# Fitting a nanobody to an Apple domain-containing protein

A binder at this site must cover greasy side chains, satisfy the exposed backbone of a loop and cope with a rim of acidic residues, all at once. The site belongs to an Apple domain-containing protein from Spiruromorpha, and the binder is a nanobody (VHH). All structures and outcomes here, including each verdict on whether binding rises, falls or holds, come from computation rather than measurement.

Target sequence: NDDLFFADCVSGFSPHIEIIEGIQVIAQSLATFHANTLETCFDACIKNTLVNDNVLPVVCRSAHYDSISKFCLLFSTSIAPVGNAHYISNNNVIYMEKICISDRANSYCTKALRRIPQYILVGHATAVIDVKSQSQCIEICLLSMETVGFTCRSVMHFYEFRKANCILNQDSARTDPEYFTSEQELRVDYIELEECFISGIL

Starting nanobody: QVQLQESGGGLVQAGGSLRLSCVASGRTDGLKNMVWFRQAPGKERKFVAAINFDRTFYAESVKGRFTISRDNAKNTVHLQMNSLKPEDTAVYYCHSKDVVTGEDYWGKGTQVTVSS

Predicted structure:
Amino acid sequence: NDDLFFADCVSGFSPHIEIIEGIQVIAQSLATFHANTLETCFDACIKNTLVNDNVLPVVCRSAHYDSISKFCLLFSTSIAPVGNAHYISNNNVIYMEKICISDRANSYCTKALRRIPQYILVGHATAVIDVKSQSQCIEICLLSMETVGFTCRSVMHFYEFRKANCILNQDSARTDPEYFTSEQELRVDYIELEECFISGIL
Amino acid sequence: QVQLQESGGGLVQAGGSLRLSCVASGRTDGLKNMVWFRQAPGKERKFVAAINFDRTFYAESVKGRFTISRDNAKNTVHLQMNSLKPEDTAVYYCHSKDVVTGEDYWGKGTQVTVSS
Repeated sequence: NDDLFFADCVSGFSPHIEIIEGIQVIAQSLATFHANTLETCFDACIKNTLVNDNVLPVVCRSAHYDSISKFCLLFSTSIAPVGNAHYISNNNVIYMEKICISDRANSYCTKALRRIPQYILVGHATAVIDVKSQSQCIEICLLSMETVGFTCRSVMHFYEFRKANCILNQDSARTDPEYFTSEQELRVDYIELEECFISGIL
Repeated sequence: QVQLQESGGGLVQAGGSLRLSCVASGRTDGLKNMVWFRQAPGKERKFVAAINFDRTFYAESVKGRFTISRDNAKNTVHLQMNSLKPEDTAVYYCHSKDVVTGEDYWGKGTQVTVSS
């Protein structure tokens, strides 16, 4: 069998979805098709199969969906920091990316993680830690009462640094919008947990 | 209880410099974040510069001209403002959110006026 079936994640980890609004990927796609809904588009990437049950030749790492044209594009790569795919801004397009999170951090919440590149929440850093990956930054936030002793609602991951590169906030852009501002020099992702991750209530 | 007090404002000609200070008093051990905001008359309050633990951040309009720094021995945060422009005219406020209690503290503000 020359077809290698790659799991989304190594054993003990499960794929979670990061969503970035307004990003259109410029890369060779695995597949291009019309999808009636964003969910149909993203499910194809999540399941590594097309709507007609044709299996993709490689693992889908990311996708984008244009809400006007209804085009869904699936990709075997992703944007920084995990991949290096080029992208442009387009307010009609929503981008998703799979990210592997430890099963220990799993919750009843199945919502996507809201990711906003090049934004920061100033003045709300509750803890600063060193992480090896964006996944690790998110995992510590998901397990925050156990790991850091407070309820983490958002993180900032400075992915070009090795030290002090994960900032954990007990607040979010929703609770403190006046502190949410752009960062144009440092490479950073702001990532926010949906309420169901925090409360454990569906 | 924590109190924040700004100082160092004043009138300066364009191209000049001012150094603002924000002194924290009271129980300051949870004050790891310090943020400078400014508010011009009739405008919304806007972010200027922040120091979160040891990492600094700047609004695009002030990058390269303003520098935030901290003197932990004096519980003071400074904002060095160089190459001042008339559009920097505003009341400057310091803010800190206690990392332990979550409480917000604001100073009363200091006026900066930059003339042509």

Numbering runs sequentially along each chain, without an antibody numbering scheme. In the starting model, the binder's Asn33 and Asn52 hydrogen-bond to the backbone of the target loop spanning Val122 to Ala125. The binder's Phe53, Arg55 and Phe57 cover a nonpolar patch that includes target Ile120, Val128 and Phe158, while its Phe37 and His95 meet target Tyr179.

Edits always name binder residues. Each mutant is built on, and compared with, the best design so far, called the parent sequence.

## 1. Asp29Leu

Following Asp29Leu, the target is predicted to be bound less well than by the parent sequence. Neither side chain at this CDR1 position makes steady contact with the target, so the contacts do not explain the loss. Aspartate may help shape the loop, or leucine may be poorly suited to a spot with no target surface to cover. Asp29 stays.

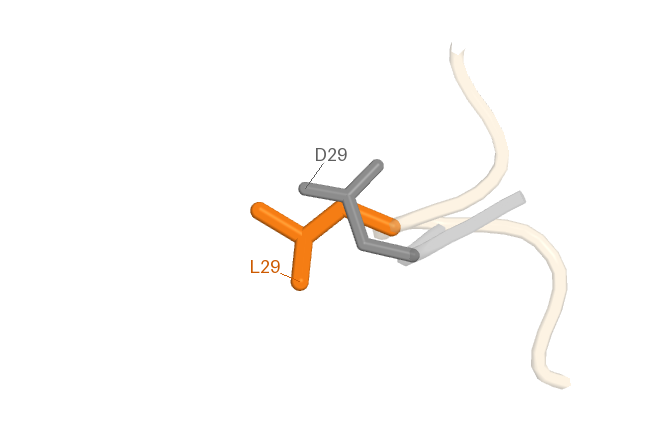
Asp29Leu, with the old side chain in gray and the new in orange; target residues, blue in these close-ups, are too distant to appear here. Throughout, dashed lines are the polar contacts of just the one model drawn; some don't hold up in repeat predictions, and the text doesn't count them.

## 2. Lys32Asp

The Lys32Asp mutant is judged to bind worse than the parent sequence in the computed comparison. This CDR1 residue has no lasting target contact before or after. Elsewhere, binder Asn33 gains packing against target His124, and binder Arg55 a hydrogen bond to the backbone of target Lys163, neither of which accounts for a decline. Reversing a positive charge may be unfavorable near an acidic site. Lys32 is kept.

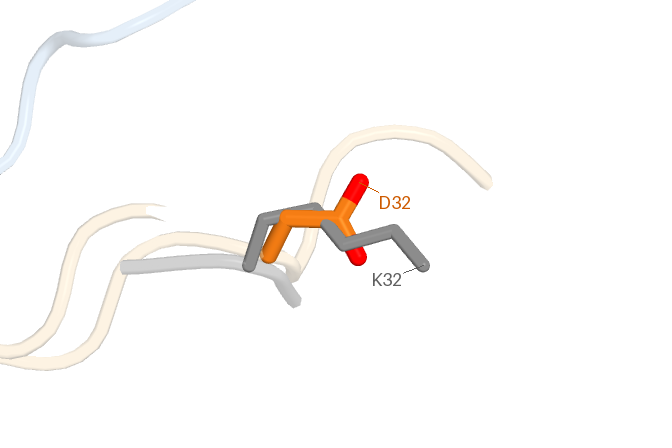
Lys32Asp, with no target residue near enough to be drawn.

## 3. Val100Gly/Asp104Arg

Set against the parent sequence, Val100Gly/Asp104Arg has the advantage in predicted binding. Both positions are in CDR3, and position 100 stays clear of the target as valine or glycine. Asp104 also has no steady partner, but the longer, positive Arg104 forms a salt bridge with target Asp176. Binder Lys63 meanwhile stops packing against target Glu185.

The salt bridge is a plausible source of the gain, although glycine could also help by letting the loop bend differently. Both edits enter the parent sequence.

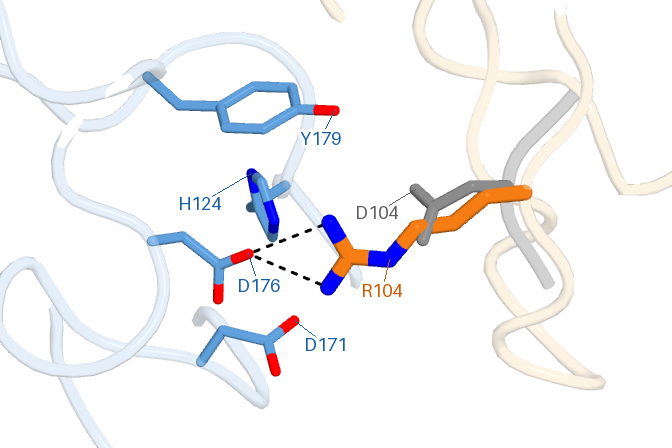
Asp104Arg, shown with target His124, Asp171, Asp176 and Tyr179.

## 4. Phe53Tyr/Arg55Asn

With Phe53Tyr/Arg55Asn in place, the target is expected to be engaged far more weakly than by the parent sequence. In the parent's CDR2, Phe53 rests on target Ala125, Thr126 and Val128, while Arg55 lies against target Phe158 and Phe161 and hydrogen-bonds to the Ala164 backbone.

The mutant cannot be placed reliably on the target, so its contacts are unknown. A new hydroxyl at 53 or a short polar side chain at 55 could each suit this greasy patch poorly. Neither edit is retained.

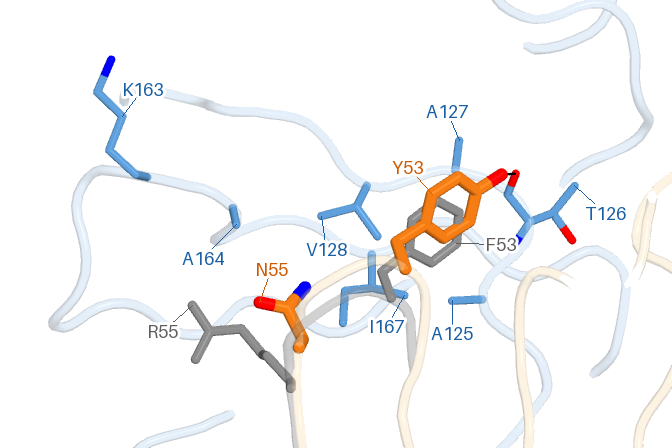
Phe53Tyr/Arg55Asn, shown with target Ala125 to Val128, Lys163, Ala164 and Ile167.

## 5. Phe53Trp/Arg104Asp

Under Phe53Trp/Arg104Asp, the binder's predicted affinity moves downward. Trp53 still covers target Ala125 and Val128, trades Thr126 for Ala127 and adds a hydrogen bond to the Ala125 backbone. Restoring Asp104, however, removes the salt bridge with target Asp176. That loss may outweigh anything the larger ring offers, but the pairing leaves tryptophan's own effect unknown. The parent sequence stands.

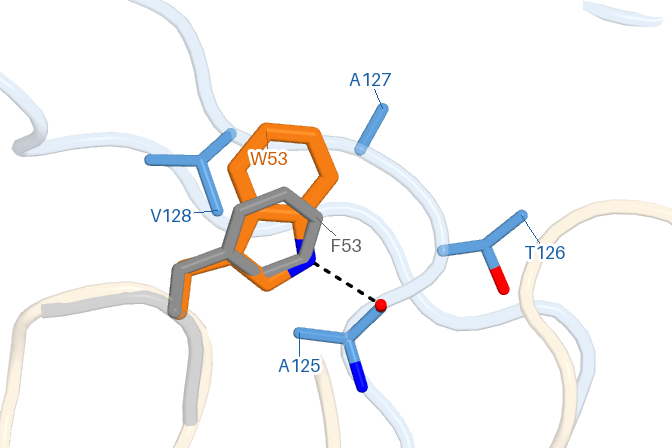
Phe53Trp, shown with target Ala125, Thr126, Ala127 and Val128.

## 6. Val99Glu

Following Val99Glu, the target is predicted to be bound better than by the parent sequence. Val99, in CDR3, packs against target Thr126 and hydrogen-bonds through its backbone to target Gln170. Glutamate keeps these contacts, extends the packing to His124 and Ala125, and adds side-chain hydrogen bonds to Thr126 and Gln170. Binder Arg104 also gains a hydrogen bond to target His124.

The new carboxylate sits near target Asp171, a like charge, but its polar partners apparently more than compensate. Glu99 is carried forward.

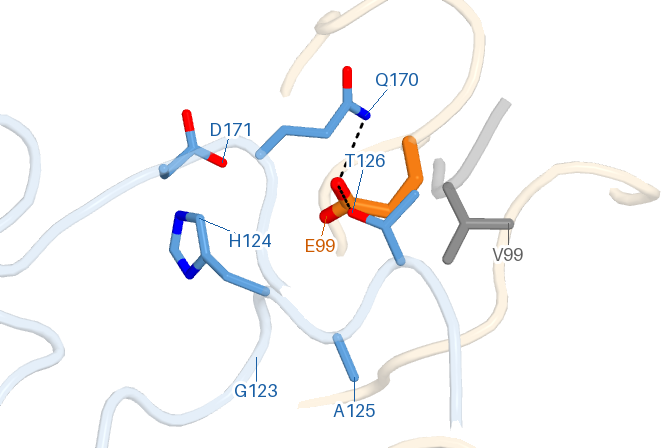
Val99Glu, shown with target Gly123 to Thr126, Gln170 and Asp171.

## 7. Asn33Gln/Ala50Ile

The Asn33Gln/Ala50Ile mutant is computed to bind far worse than the parent sequence. Asn33, in CDR1, fits against target Gly123 and Ala125 and hydrogen-bonds to the latter's backbone. Ala50, in CDR2, touches target Val122. Both replacements are larger and may crowd the same target loop, but no dependable model of the complex emerges to show whether either does. Both are discarded.

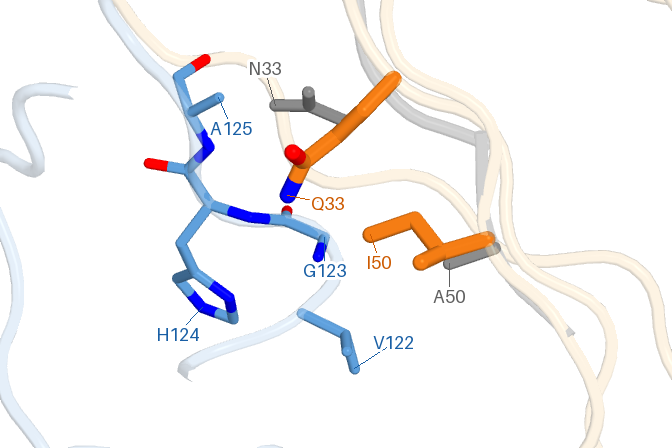
Asn33Gln/Ala50Ile laid onto the earlier design's pose, with target Val122 to Ala125.

## 8. Asn52Ser

Between Asn52Ser and the parent sequence, predicted binding favors the mutant. Asn52, in CDR2, hydrogen-bonds to the backbone of target Gly123 and packs against Ala125, whereas serine only grazes them. Binder Phe57 also loses contact with target Val122, and binder Glu60 comes close to the like-charged target Glu183.

These changes do not explain an improvement. Perhaps the smaller residue lets its neighbors settle more comfortably against the target loop. Ser52 joins the parent sequence.

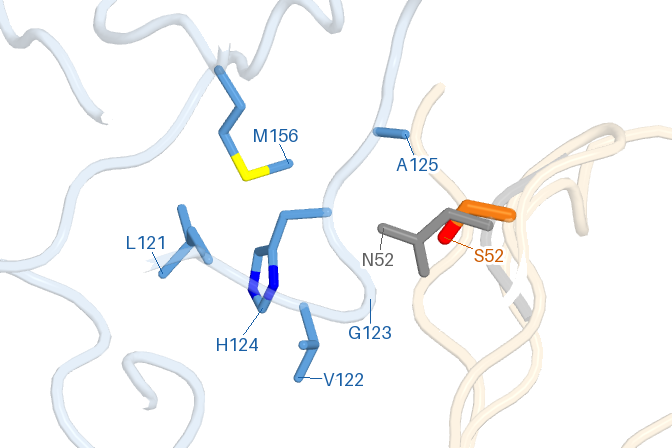
Asn52Ser, shown with target Leu121 to Ala125 and Met156.

## 9. Asn33Asp

With Asn33Asp in place, modelled binding is far weaker than that of the parent sequence. Asn33 packs along target Gly123, His124 and Ala125, hydrogen-bonding to the Ala125 backbone. Aspartate extends the backbone bonding to Gly123 and His124, but packs only against Gly123. Among other shifts, binder Phe53 loses target Thr126, and binder Glu60 its bond to the backbone of target Gln184.

Since the side chains are nearly the same size, charge is the likely problem: extra hydrogen bonds may not repay the cost of stripping water from a carboxylate. Asn33 remains.

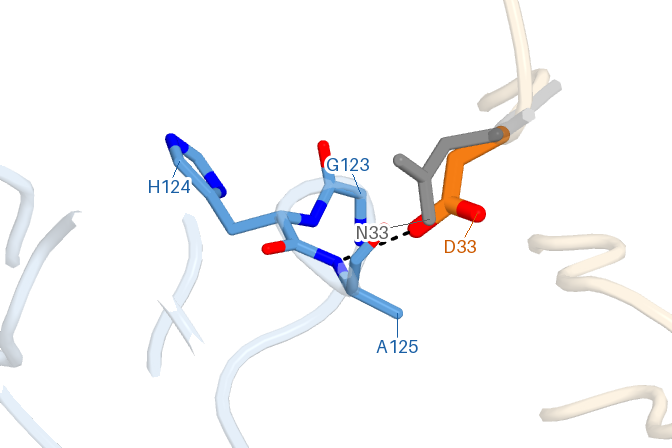
Asn33Asp, shown with target Gly123, His124 and Ala125.

## 10. Arg55Trp

Under Arg55Trp, predicted affinity stays about where it is. Like arginine, tryptophan packs against target Phe158 and Phe161 and hydrogen-bonds to the Ala164 backbone. It gives up packing on Ala164 but reaches Ile167 and Leu186, and binder Phe57 regains target Val122. The tie suggests that arginine's long stem already covers this patch adequately and that its charge is dispensable. The parent sequence keeps Arg55.

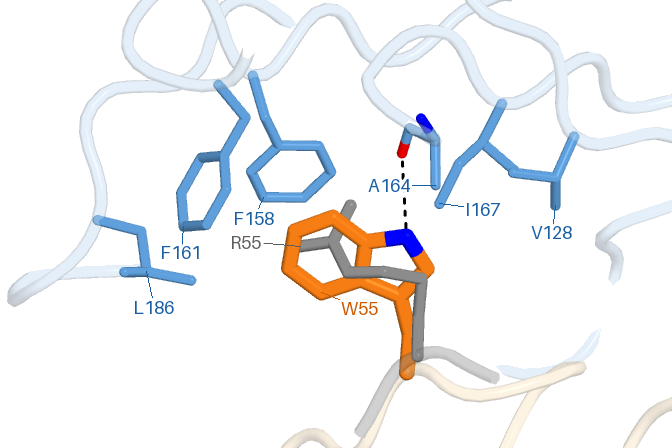
Arg55Trp, shown with target Val128, Phe158, Phe161, Ala164, Ile167 and Leu186.

## 11. Ser52Ala/Arg104Asp

Following Ser52Ala/Arg104Asp, the target is expected to be bound far less well than by the parent sequence. Position 52 changes little, with alanine just brushing target Ala125. Arg104, by now, hydrogen-bonds to target His124 and Tyr179 as well as pairing with Asp176; aspartate keeps only a faint touch on Tyr179. Binder Glu99 also loses its packing against target His124 and Ala125.

Both mutants that restore Asp104 fare worse, which points to the arginine's value, though removing serine's hydroxyl may contribute here. Neither edit is adopted.

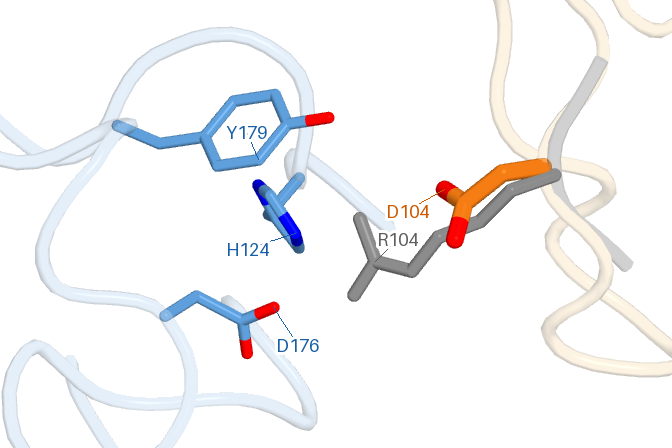
Arg104Asp, shown with target His124, Asp176 and Tyr179.

## 12. Arg55Met

The Arg55Met mutant is judged about equivalent to the parent sequence in computed binding. Methionine abandons arginine's contacts with target Phe158, Phe161 and Ala164, including the hydrogen bond, and settles against Val128 and Ile167. The patch seems to offer a long side chain more than one comparable resting place. Arg55 is retained.

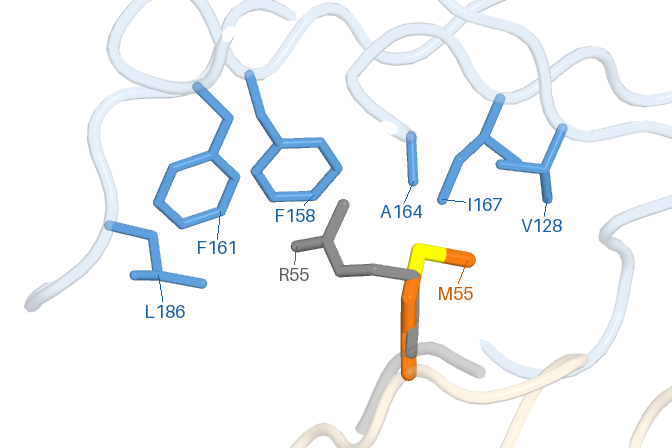
Arg55Met, shown with target Val128, Phe158, Phe161, Ala164, Ile167 and Leu186.

## 13. Lys32Arg

Lys32Arg against the parent sequence is roughly a tie in predicted binding. Lys32 now skims target Ala125, while arginine packs against target Thr126 and hydrogen-bonds to its backbone. The added contact brings no clear benefit. Together with the decline under Lys32Asp, this suggests that charge matters more here than any particular contact. Lys32 stays.

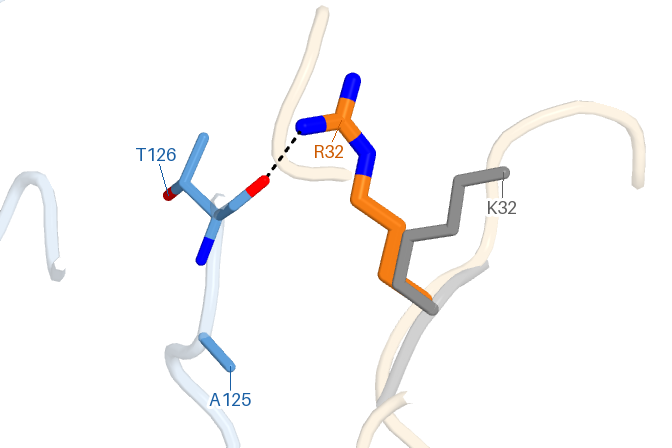
Lys32Arg, shown with target Ala125 and Thr126.

## 14. Ala50Val/Glu99Phe

With Ala50Val/Glu99Phe in place, the target is predicted to be engaged less well than by the parent sequence. Val50 packs against target Val122, which alanine by now hardly reaches. Phe99 keeps the Thr126 packing and the backbone bond to target Gln170, and removes the repulsion with Asp171. However, it loses the hydrogen bond to Thr126 and the packing against His124 and Ala125. Binder Arg55 also lets go of target Phe158.

Phenylalanine thus makes much the same contacts as the original Val99, which may explain the decline, though crowding by Val50 is also possible. Both edits are dropped.

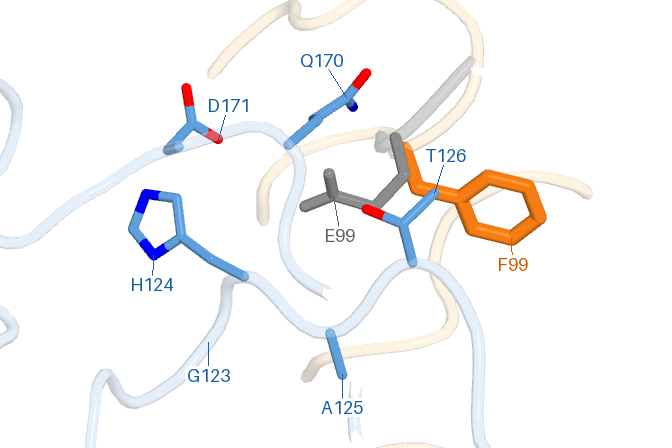
Glu99Phe, shown with target Gly123 to Thr126, Gln170 and Asp171.

## 15. Arg55Tyr

Under Arg55Tyr, the binder's expected affinity is essentially unchanged. Tyrosine behaves like tryptophan, preserving the contacts with target Phe158 and Phe161 and the hydrogen bond to the Ala164 backbone while reaching Ile167 and Leu186. Binder Phe57 recovers target Val122, and binder Glu60 loses both its bond to target Gln184 and its closeness to Glu183. Again, broader nonpolar contact yields no evident gain, and Arg55 remains.

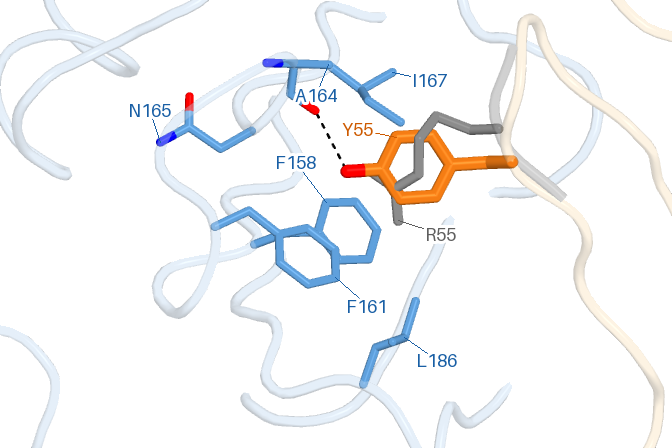
Arg55Tyr, shown with target Phe158, Phe161, Ala164, Asn165, Ile167 and Leu186.

## What this target wants from a binder

The best design overall carries Asn52Ser/Val99Glu/Val100Gly/Asp104Arg. It is predicted to bind far better than the starting nanobody, and its interface is modelled with confidence.

Final nanobody: QVQLQESGGGLVQAGGSLRLSCVASGRTDGLKNMVWFRQAPGKERKFVAAISFDRTFYAESVKGRFTISRDNAKNTVHLQMNSLKPEDTAVYYCHSKDEGTGERYWGKGTQVTVSS

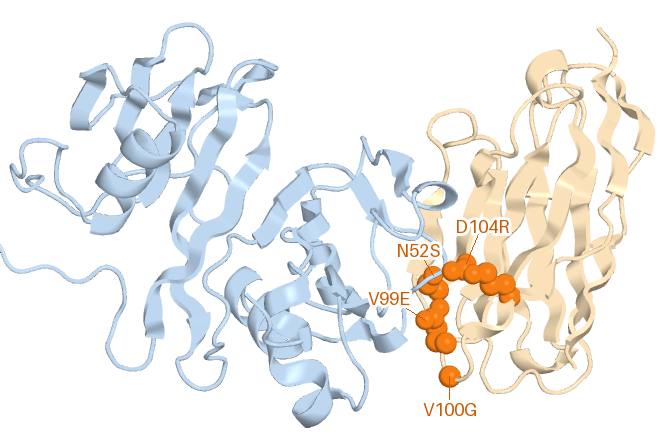
The final complex, with the target in pale blue, the binder in pale orange and side chains that differ from the start as orange spheres.

Against the target's Gly123 to Ala125 loop, the predictions favor a compact, neutral asparagine at binder position 33 and serine over asparagine at 52. In CDR3 they favor Glu99, which hydrogen-bonds to target Thr126, and Arg104, which links target His124, Asp176 and Tyr179. Arg104 and its companion Gly100 were never tested alone.

The nonpolar patch is covered by binder Phe53, Phe57 and a long or aromatic residue at 55, where arginine, tryptophan, methionine and tyrosine serve about equally. Positions left unedited supply the rest: binder Phe37 and His95 hold target Tyr179, and Phe47 covers Val122 and Thr181. Binder Arg45, Lys63 and Lys97 pair with target Glu178, Glu183 and Asp171, respectively.

The predictions disfavor aspartate at 32 or 33 and leucine at 29. On the weaker evidence of paired edits, they also discourage aspartate at 104, extra bulk at 33 or 50, phenylalanine at 99 and tyrosine at 53 alongside asparagine at 55. Overall, they favor positive charge facing the acidic rim and polar groups with well-placed partners, while extra contacts alone are no guarantee of a gain.